Researcher: The target is a dehydrogenase from unclassified Desulfobacterales: MLPGCRRITVIESQDSSIDRARGQVYEFFSALFLNQPTKETLARVLDENGVNAWEAMFPQHPACARLRELSQAYRRGEWQSDDFLIDYEALFRVPADSYVHPFESVYCQEGCSAGKVKGGRVLAEQALEVASIYRDQGLAPREGFTELPDHLGVELELMAVLCRKTAEALEKGDRREAAHWVAQQRSFLADHLLEWAPHCLKKVREKGVTPLYVCLADLLSTFLDEEGNLDCSLSEVASS

The starting minibinder is: PFTFSDLLKKLREAVDNGDDAEEVFEELEEEFEEDSEDSDDDDDEGSDALDPFFDGGPEQMIDMLKYFLFILKRRR

Modelled complex:
Amino acid sequence: MLPGCRRITVIESQDSSIDRARGQVYEFFSALFLNQPTKETLARVLDENGVNAWEAMFPQHPACARLRELSQAYRRGEWQSDDFLIDYEALFRVPADSYVHPFESVYCQEGCSAGKVKGGRVLAEQALEVASIYRDQGLAPREGFTELPDHLGVELELMAVLCRKTAEALEKGDRREAAHWVAQQRSFLADHLLEWAPHCLKKVREKGVTPLYVCLADLLSTFLDEEGNLDCSLSEVASS
Amino acid sequence: PFTFSDLLKKLREAVDNGDDAEEVFEELEEEFEEDSEDSDDDDDEGSDALDPFFDGGPEQMIDMLKYFLFILKRRR
Repeated sequence: MLPGCRRITVIESQDSSIDRARGQVYEFFSALFLNQPTKETLARVLDENGVNAWEAMFPQHPACARLRELSQAYRRGEWQSDDFLIDYEALFRVPADSYVHPFESVYCQEGCSAGKVKGGRVLAEQALEVASIYRDQGLAPREGFTELPDHLGVELELMAVLCRKTAEALEKGDRREAAHWVAQQRSFLADHLLEWAPHCLKKVREKGVTPLYVCLADLLSTFLDEEGNLDCSLSEVASS
Repeated sequence: PFTFSDLLKKLREAVDNGDDAEEVFEELEEEFEEDSEDSDDDDDEGSDALDPFFDGGPEQMIDMLKYFLFILKRRR
């Protein structure tokens, strides 16, 4: 590498494919945490092709070995699809011993009070900020707001939308617009998603009854760590 | 026909072996586009591949492979 010139070989830093792919990953994890599992989603995650894809993407990751064991147990009938539905409900919908609050506002230093959640929903500054980003930028979640705006799945969806906007701007050759959307990605990751999602996902790993959400949370945590480590590339697009 | 996981494994092996990963990617991309464009087979349901990260056609797969090549090269 030449001194004073950081050229990343796959950088064509203007290649929209990178942001389209990142958006697909964010969208996939968003759907997994926003929605109850169905037989179709379980097939995508636990079939042989699915487990092979996890292993290829996250080589030597302990969650992949556990997902392979789960896939085999599921095929043997040791787990039913309803077991995963019950696990999802206990983790994310029913406030009891296994419940993990999937909302940014619960994890913030300034207003976090798990004992103050009323009616199962929290309207807080963080939810209003996420909603404002969608509104002020003319954006929308693919299916609208099915949860409060600071829900883990909704924040992951916002990242997917921002990635898509970046890719679209790059494909038009509009570097100023692309830099705008990259700056929005960076700001949202730093000020919102990465501030709390790792803590939430740690609780999912601690409280999940089936291996499914434990492993998915572990993989998502790894993906988000890698996203934080890509700041240099995102910064280069924003500054040029 | 290769699944996404098959293609990603080939790309990873090329990087690990010190092969020209960009050349391997271009060969995979060309082969994939050719099969997709000329395919009149019974497996038009290829967009329903069971890989967890996409339901789309070959463009989504190519995007994902470019992303992982980018990631693999940064780790070197």

Modeller: Every structure and binding effect here is a computed prediction, not a measurement.

Researcher: Does changing the binder's methionine 64 to isoleucine and arginine 74 to glutamine impair binding?

Modeller: Yes, predicted binding is severely impaired. In the binder's third helix, Met64 lies against target Ala21, Gln24 and Val25, and Arg74 against Ile8 and Leu230. The variant finds no reliable placement, and either replacement could be responsible.

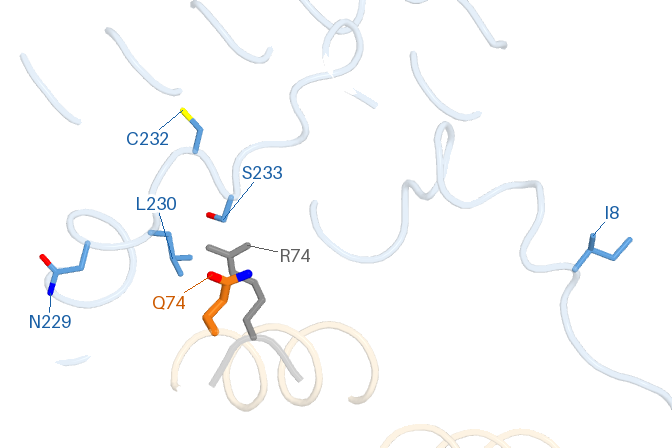
Arginine 74 to glutamine near target Ile8 and Leu230, with the old side chain gray, the new orange and target residues blue. Throughout, dashed lines are the polar contacts of just the one model drawn; the text counts only contacts that most of the models share.

Researcher: Is the phenylalanine 54 to glutamate variant expected to keep, gain or lose binding?

Modeller: Likely to lose it, with no dependable pose. This loop residue only grazes target Gln24 and Arg44, so its contacts explain little.

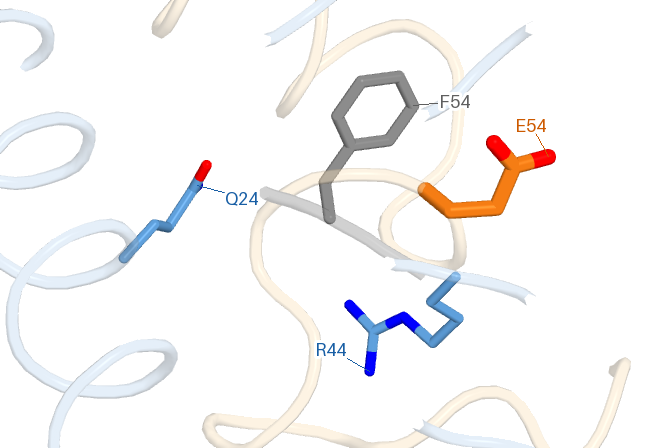
Phenylalanine 54 to glutamate, overlaid on the earlier pose, near target Gln24 and Arg44.

Researcher: Predict the consequence of glutamate 33 to glutamine, proline 52 to isoleucine and aspartate 55 to tryptophan.

Modeller: Probably stronger engagement, making this the current lead. Position 52 gives up packing around target Phe28 and Trp54, position 55 loses its salt bridge to Arg44, and position 33 stays off the interface. Binder Phe54 now meets target Trp54, so loop rearrangement may compensate.

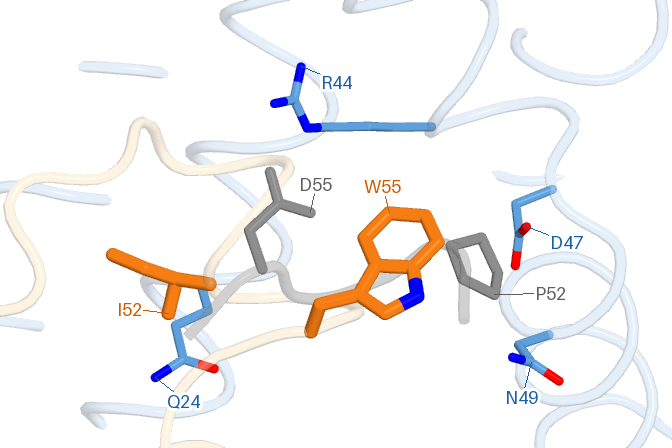
Proline 52 to isoleucine and aspartate 55 to tryptophan, with the old binder overlaid on the new pose, near target Gln24, Arg44 and Asn49.

Researcher: How does binding shift, if at all, with arginine 75 to leucine?

Modeller: It shifts downward in the prediction. Arg75, in the third helix, forms a salt bridge with target Glu226. Uncharged leucine makes no lasting contact, suggesting that the charge pair matters.

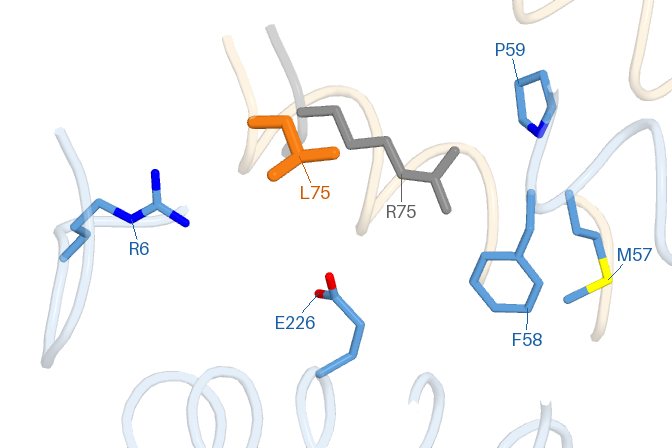
Arginine 75 to leucine near target Met57 and Glu226.

Researcher: Does the alanine 49 to proline variant outperform the current lead?

Modeller: It is predicted to, and becomes the lead. Alanine has no stable contact, whereas proline rests against target Glu27, Ala31 and Arg142. Binder Leu50 and Ile52 gain contacts with target Arg44 and Val25, though Phe53 and Phe54 leave target Phe28. Proline's ring restricts the backbone and may favor this loop shape.

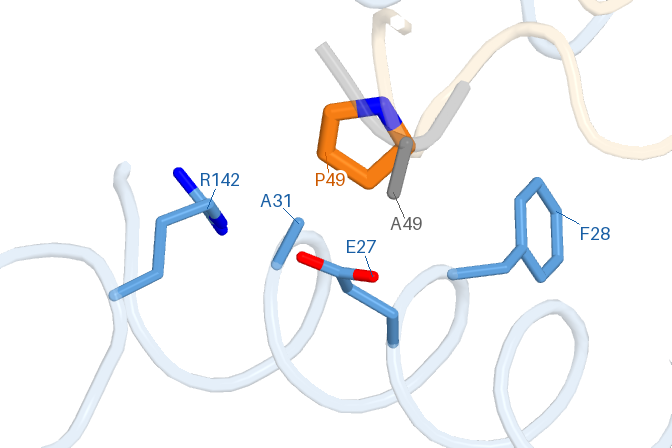
Alanine 49 to proline near target Glu27, Ala31 and Arg142.

Researcher: Classify glutamate 29 to glycine with phenylalanine 54 to glutamate: enhancing, neutral or detrimental?

Modeller: Enhancing, by prediction, and both carry forward. Position 29, in the second helix, stays clear of the target. Phe54 now sits against target Asn49 and Gly50, and glutamate adds a hydrogen bond to Asn49. This new setting may explain why the earlier loss does not recur, though glycine could contribute.

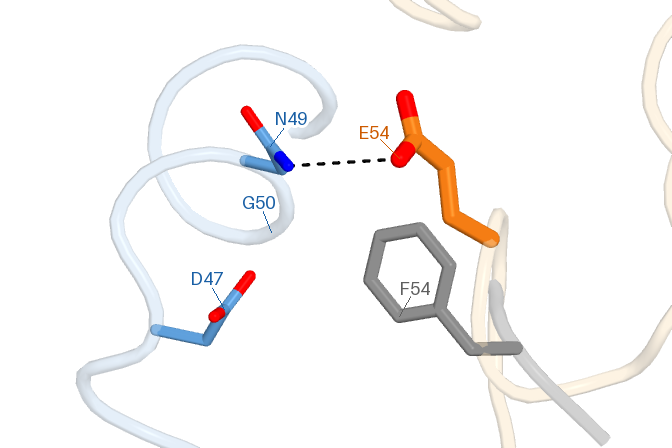
Phenylalanine 54 to glutamate near target Asn49 and Gly50.

Researcher: Does tryptophan 55 to lysine with aspartate 63 to asparagine impair binding?

Modeller: No, predicted binding is about the same, so the lead stays. Lysine only brushes target Arg44 and Asp47, where tryptophan packs. Asparagine preserves the third helix's hydrogen bond to target Ser17, which needs no charge.

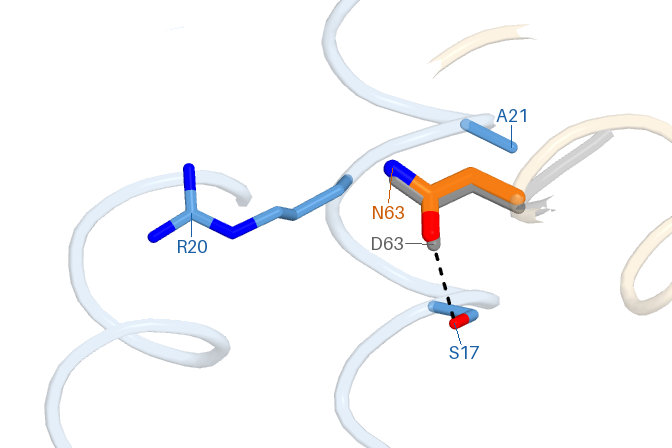
Aspartate 63 to asparagine near target Ser17 and Arg20.

Researcher: What should I expect from aspartate 63 to lysine with arginine 74 to serine?

Modeller: A likely loss of binding. Lys63 drops the hydrogen bond to target Ser17 and brings positive charge beside Arg20. Short Ser74 gives up arginine's hydrogen bonds to target Ser233 and the Asn229 backbone, and its packing on Leu230. Either could hurt.

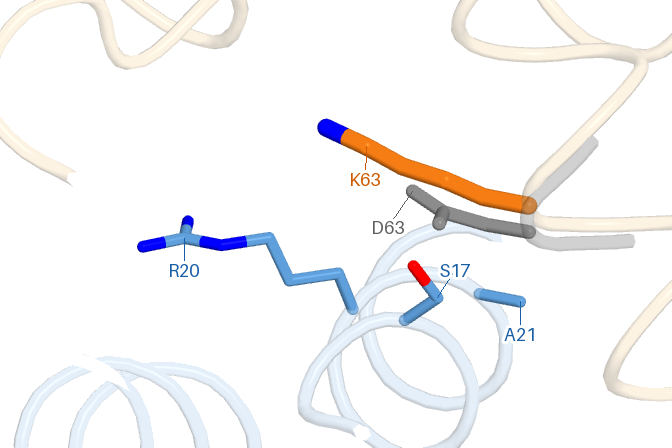
Aspartate 63 to lysine near target Ser17 and Arg20.

Researcher: Predict the effect of aspartate 48 to threonine, proline 49 to asparagine and glutamate 54 to tyrosine.

Modeller: Probably much weaker engagement. Position 48 makes no lasting contact either way, Asn49 loses proline's hold on target Glu27, Ala31 and Arg142, and Tyr54 hydrogen-bonds to target Asp47 instead of Asn49. Losing the proline is a plausible but unisolated cause.

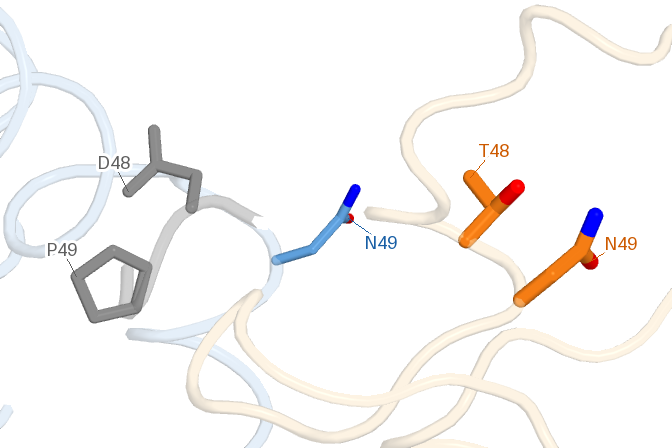
Proline 49 to asparagine and aspartate 48 to threonine, with the old binder overlaid on the new pose, near target Asn49.

Researcher: Could you tell me how binding shifts with isoleucine 71 to arginine?

Modeller: Downward, as modelled. In the third helix, isoleucine just reaches target Glu226. Arginine forms a salt bridge with it, packs against Phe58 and hydrogen-bonds to the Met57 backbone. However, binder Arg75 loses its own bond to that backbone, so the arginines may compete.

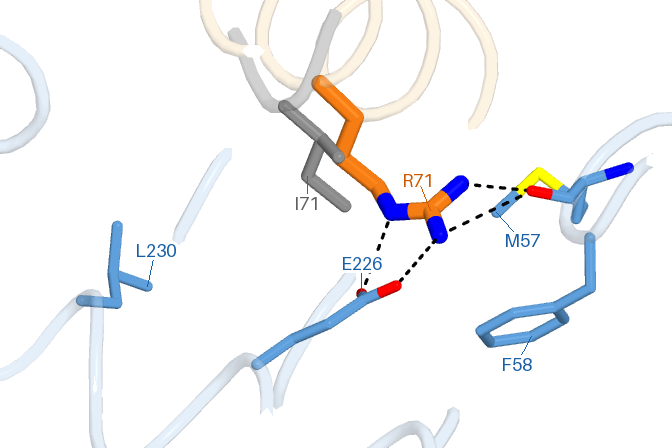
Isoleucine 71 to arginine near target Met57, Phe58 and Glu226.

Researcher: Does combining glutamate 22 to asparagine, phenylalanine 53 to leucine and tyrosine 67 to phenylalanine beat the current lead?

Modeller: No, it is predicted to underperform badly, without a credible pose. Glu22 is off the interface, but Phe53 covers target Ala53, Trp54 and Met57, while Tyr67 meets Ala21, Arg22 and Met57. Losing the former's ring or the latter's hydroxyl may spoil that fit.

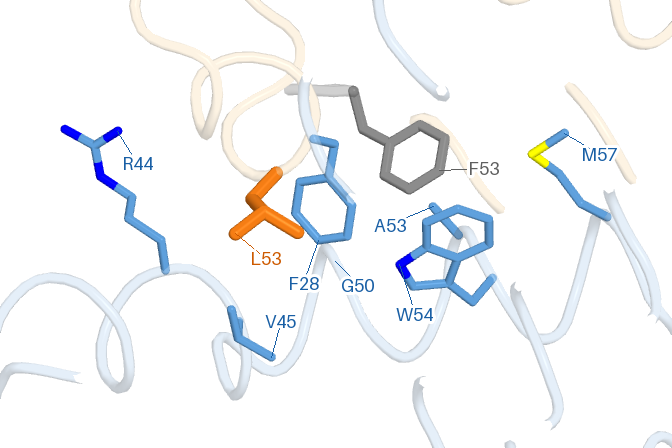
Phenylalanine 53 to leucine, overlaid on the earlier pose, near target Ala53, Trp54 and Met57.

Researcher: How would you classify serine 5 to aspartate?

Modeller: Strongly detrimental to predicted affinity. Both side chains touch target Asn52 from the first helix, so the local contact doesn't explain it. Binder Trp55 and Met64 lose target Arg44 and Val25, hinting at a wider shift.

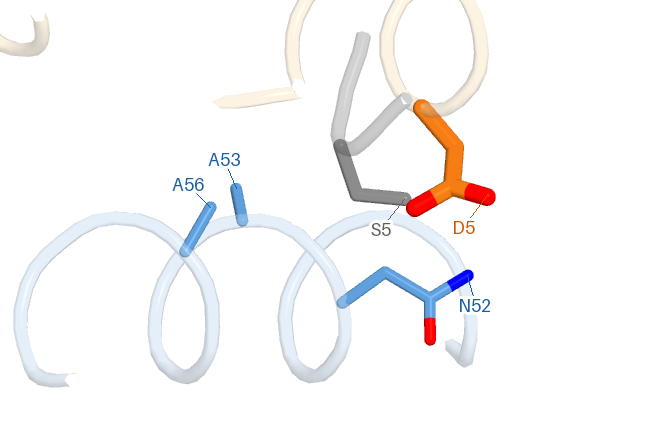
Serine 5 to aspartate near target Asn52 and Ala56.

Researcher: Does proline 49 to glutamate with glutamine 60 to histidine impair binding?

Modeller: Yes, greatly in the prediction, and no convincing pose emerges. Glutamate removes the rigid ring and could repel target Glu27. Gln60, in the third helix, touches target Gln24, so its replacement may also matter.

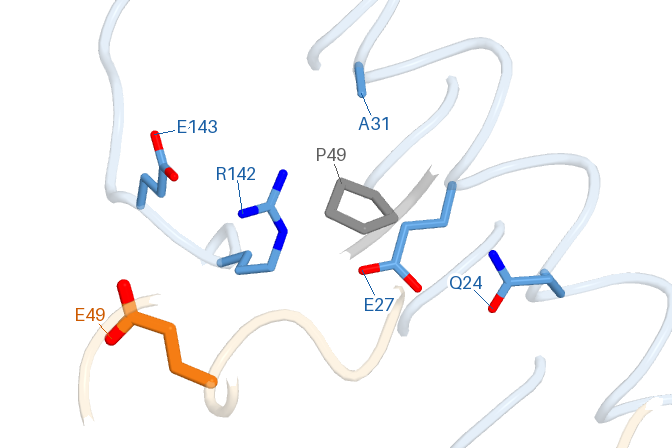
Proline 49 to glutamate, overlaid on the earlier pose, near target Glu27, Ala31 and Arg142.

Researcher: Would methionine 64 to leucine with arginine 74 to glutamine keep, gain or lose binding?

Modeller: Likely to lose much of it. Leu64 keeps target Ala21 but not Val25, while Gln74 loses the hydrogen bonds to Asn229 and Ser233 and scarcely meets Leu230. Both positions may need reach, but neither is changed alone.

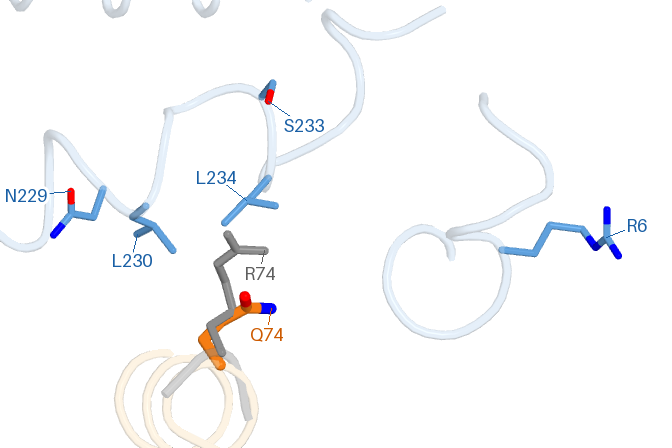
Arginine 74 to glutamine near target Asn229, Leu230 and Ser233.

Researcher: Predict the consequence of lysine 66 to tyrosine with phenylalanine 68 to asparagine.

Modeller: Probably far weaker engagement, with no settled placement. The third helix gives up both the charge that pairs Lys66 with target Asp15 and the ring that Phe68 lays against Ala56 and Met57. Polar asparagine seems ill suited to that nonpolar patch.

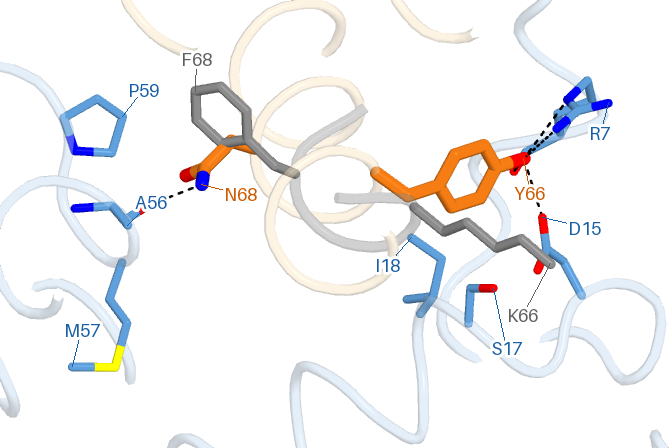
Lysine 66 to tyrosine and phenylalanine 68 to asparagine near target Asp15, Ala56 and Met57.

Researcher: How does binding shift with lysine 9 to arginine and isoleucine 62 to tyrosine?

Modeller: Upward in the prediction, giving a new lead. Arg9, like lysine, only skims target Ala56, and Tyr62 newly brushes Ser17, which explains little. The first helix may sit better, as binder Leu8 gains target Met57 and Arg12 gains Ala56, although Phe4 and Gln60 lose contacts.

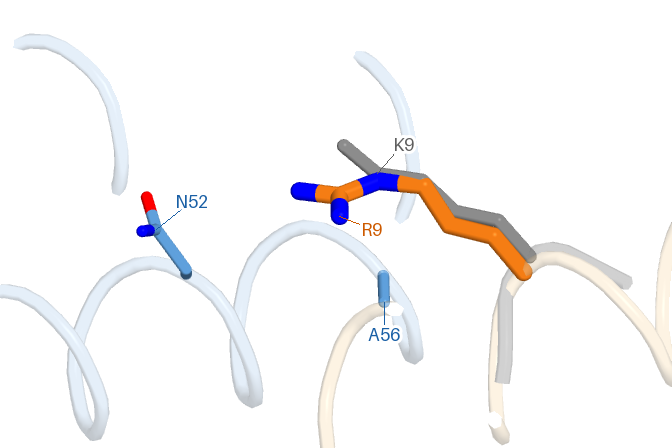
Lysine 9 to arginine near target Asn52 and Ala56.

Researcher: Which design is best overall?

Modeller: This latest lead, with a confidently modelled interface and far better predicted binding than the start. It carries Arg9, Gly29, Gln33, Pro49, Ile52, Glu54, Trp55 and Tyr62: PFTFSDLLRKLREAVDNGDDAEEVFEELGEEFQEDSEDSDDDDDEGSDPLDIFEWGGPEQMYDMLKYFLFILKRRR

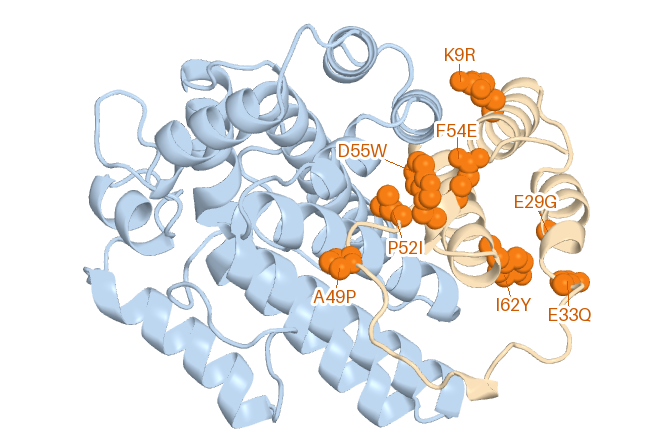
The final complex, with the target pale blue, the binder pale orange and side chains differing from the start as orange spheres.

Researcher: What does this target want from a binder?

Modeller: The predictions favor a nonpolar core, with binder Leu8, Phe53, Tyr67 and Phe68 around target Met57, and Met64 against Ala21 and Val25. In the loop, they favor rigid Pro49 by target Glu27 and Ala31, with hydrophobic Leu50 and Ile52 against Phe28. Position 54 depends on its surroundings, and position 55 appears tolerant.

Along the third helix, they favor a hydrogen-bonding partner at 63 for target Ser17, positive Lys66 and Arg75 for Asp15 and Glu226, and a long Arg74 reaching Asn229 and Ser233. Support for Arg75 and Pro49 comes from single replacements, while much of the rest is inferred from contacts and combined changes.

They argue against aspartate at 5, arginine at 71 and leucine at 75, and, less certainly, against positive charge at 63 or losing the aromatic rings at 53 and 68.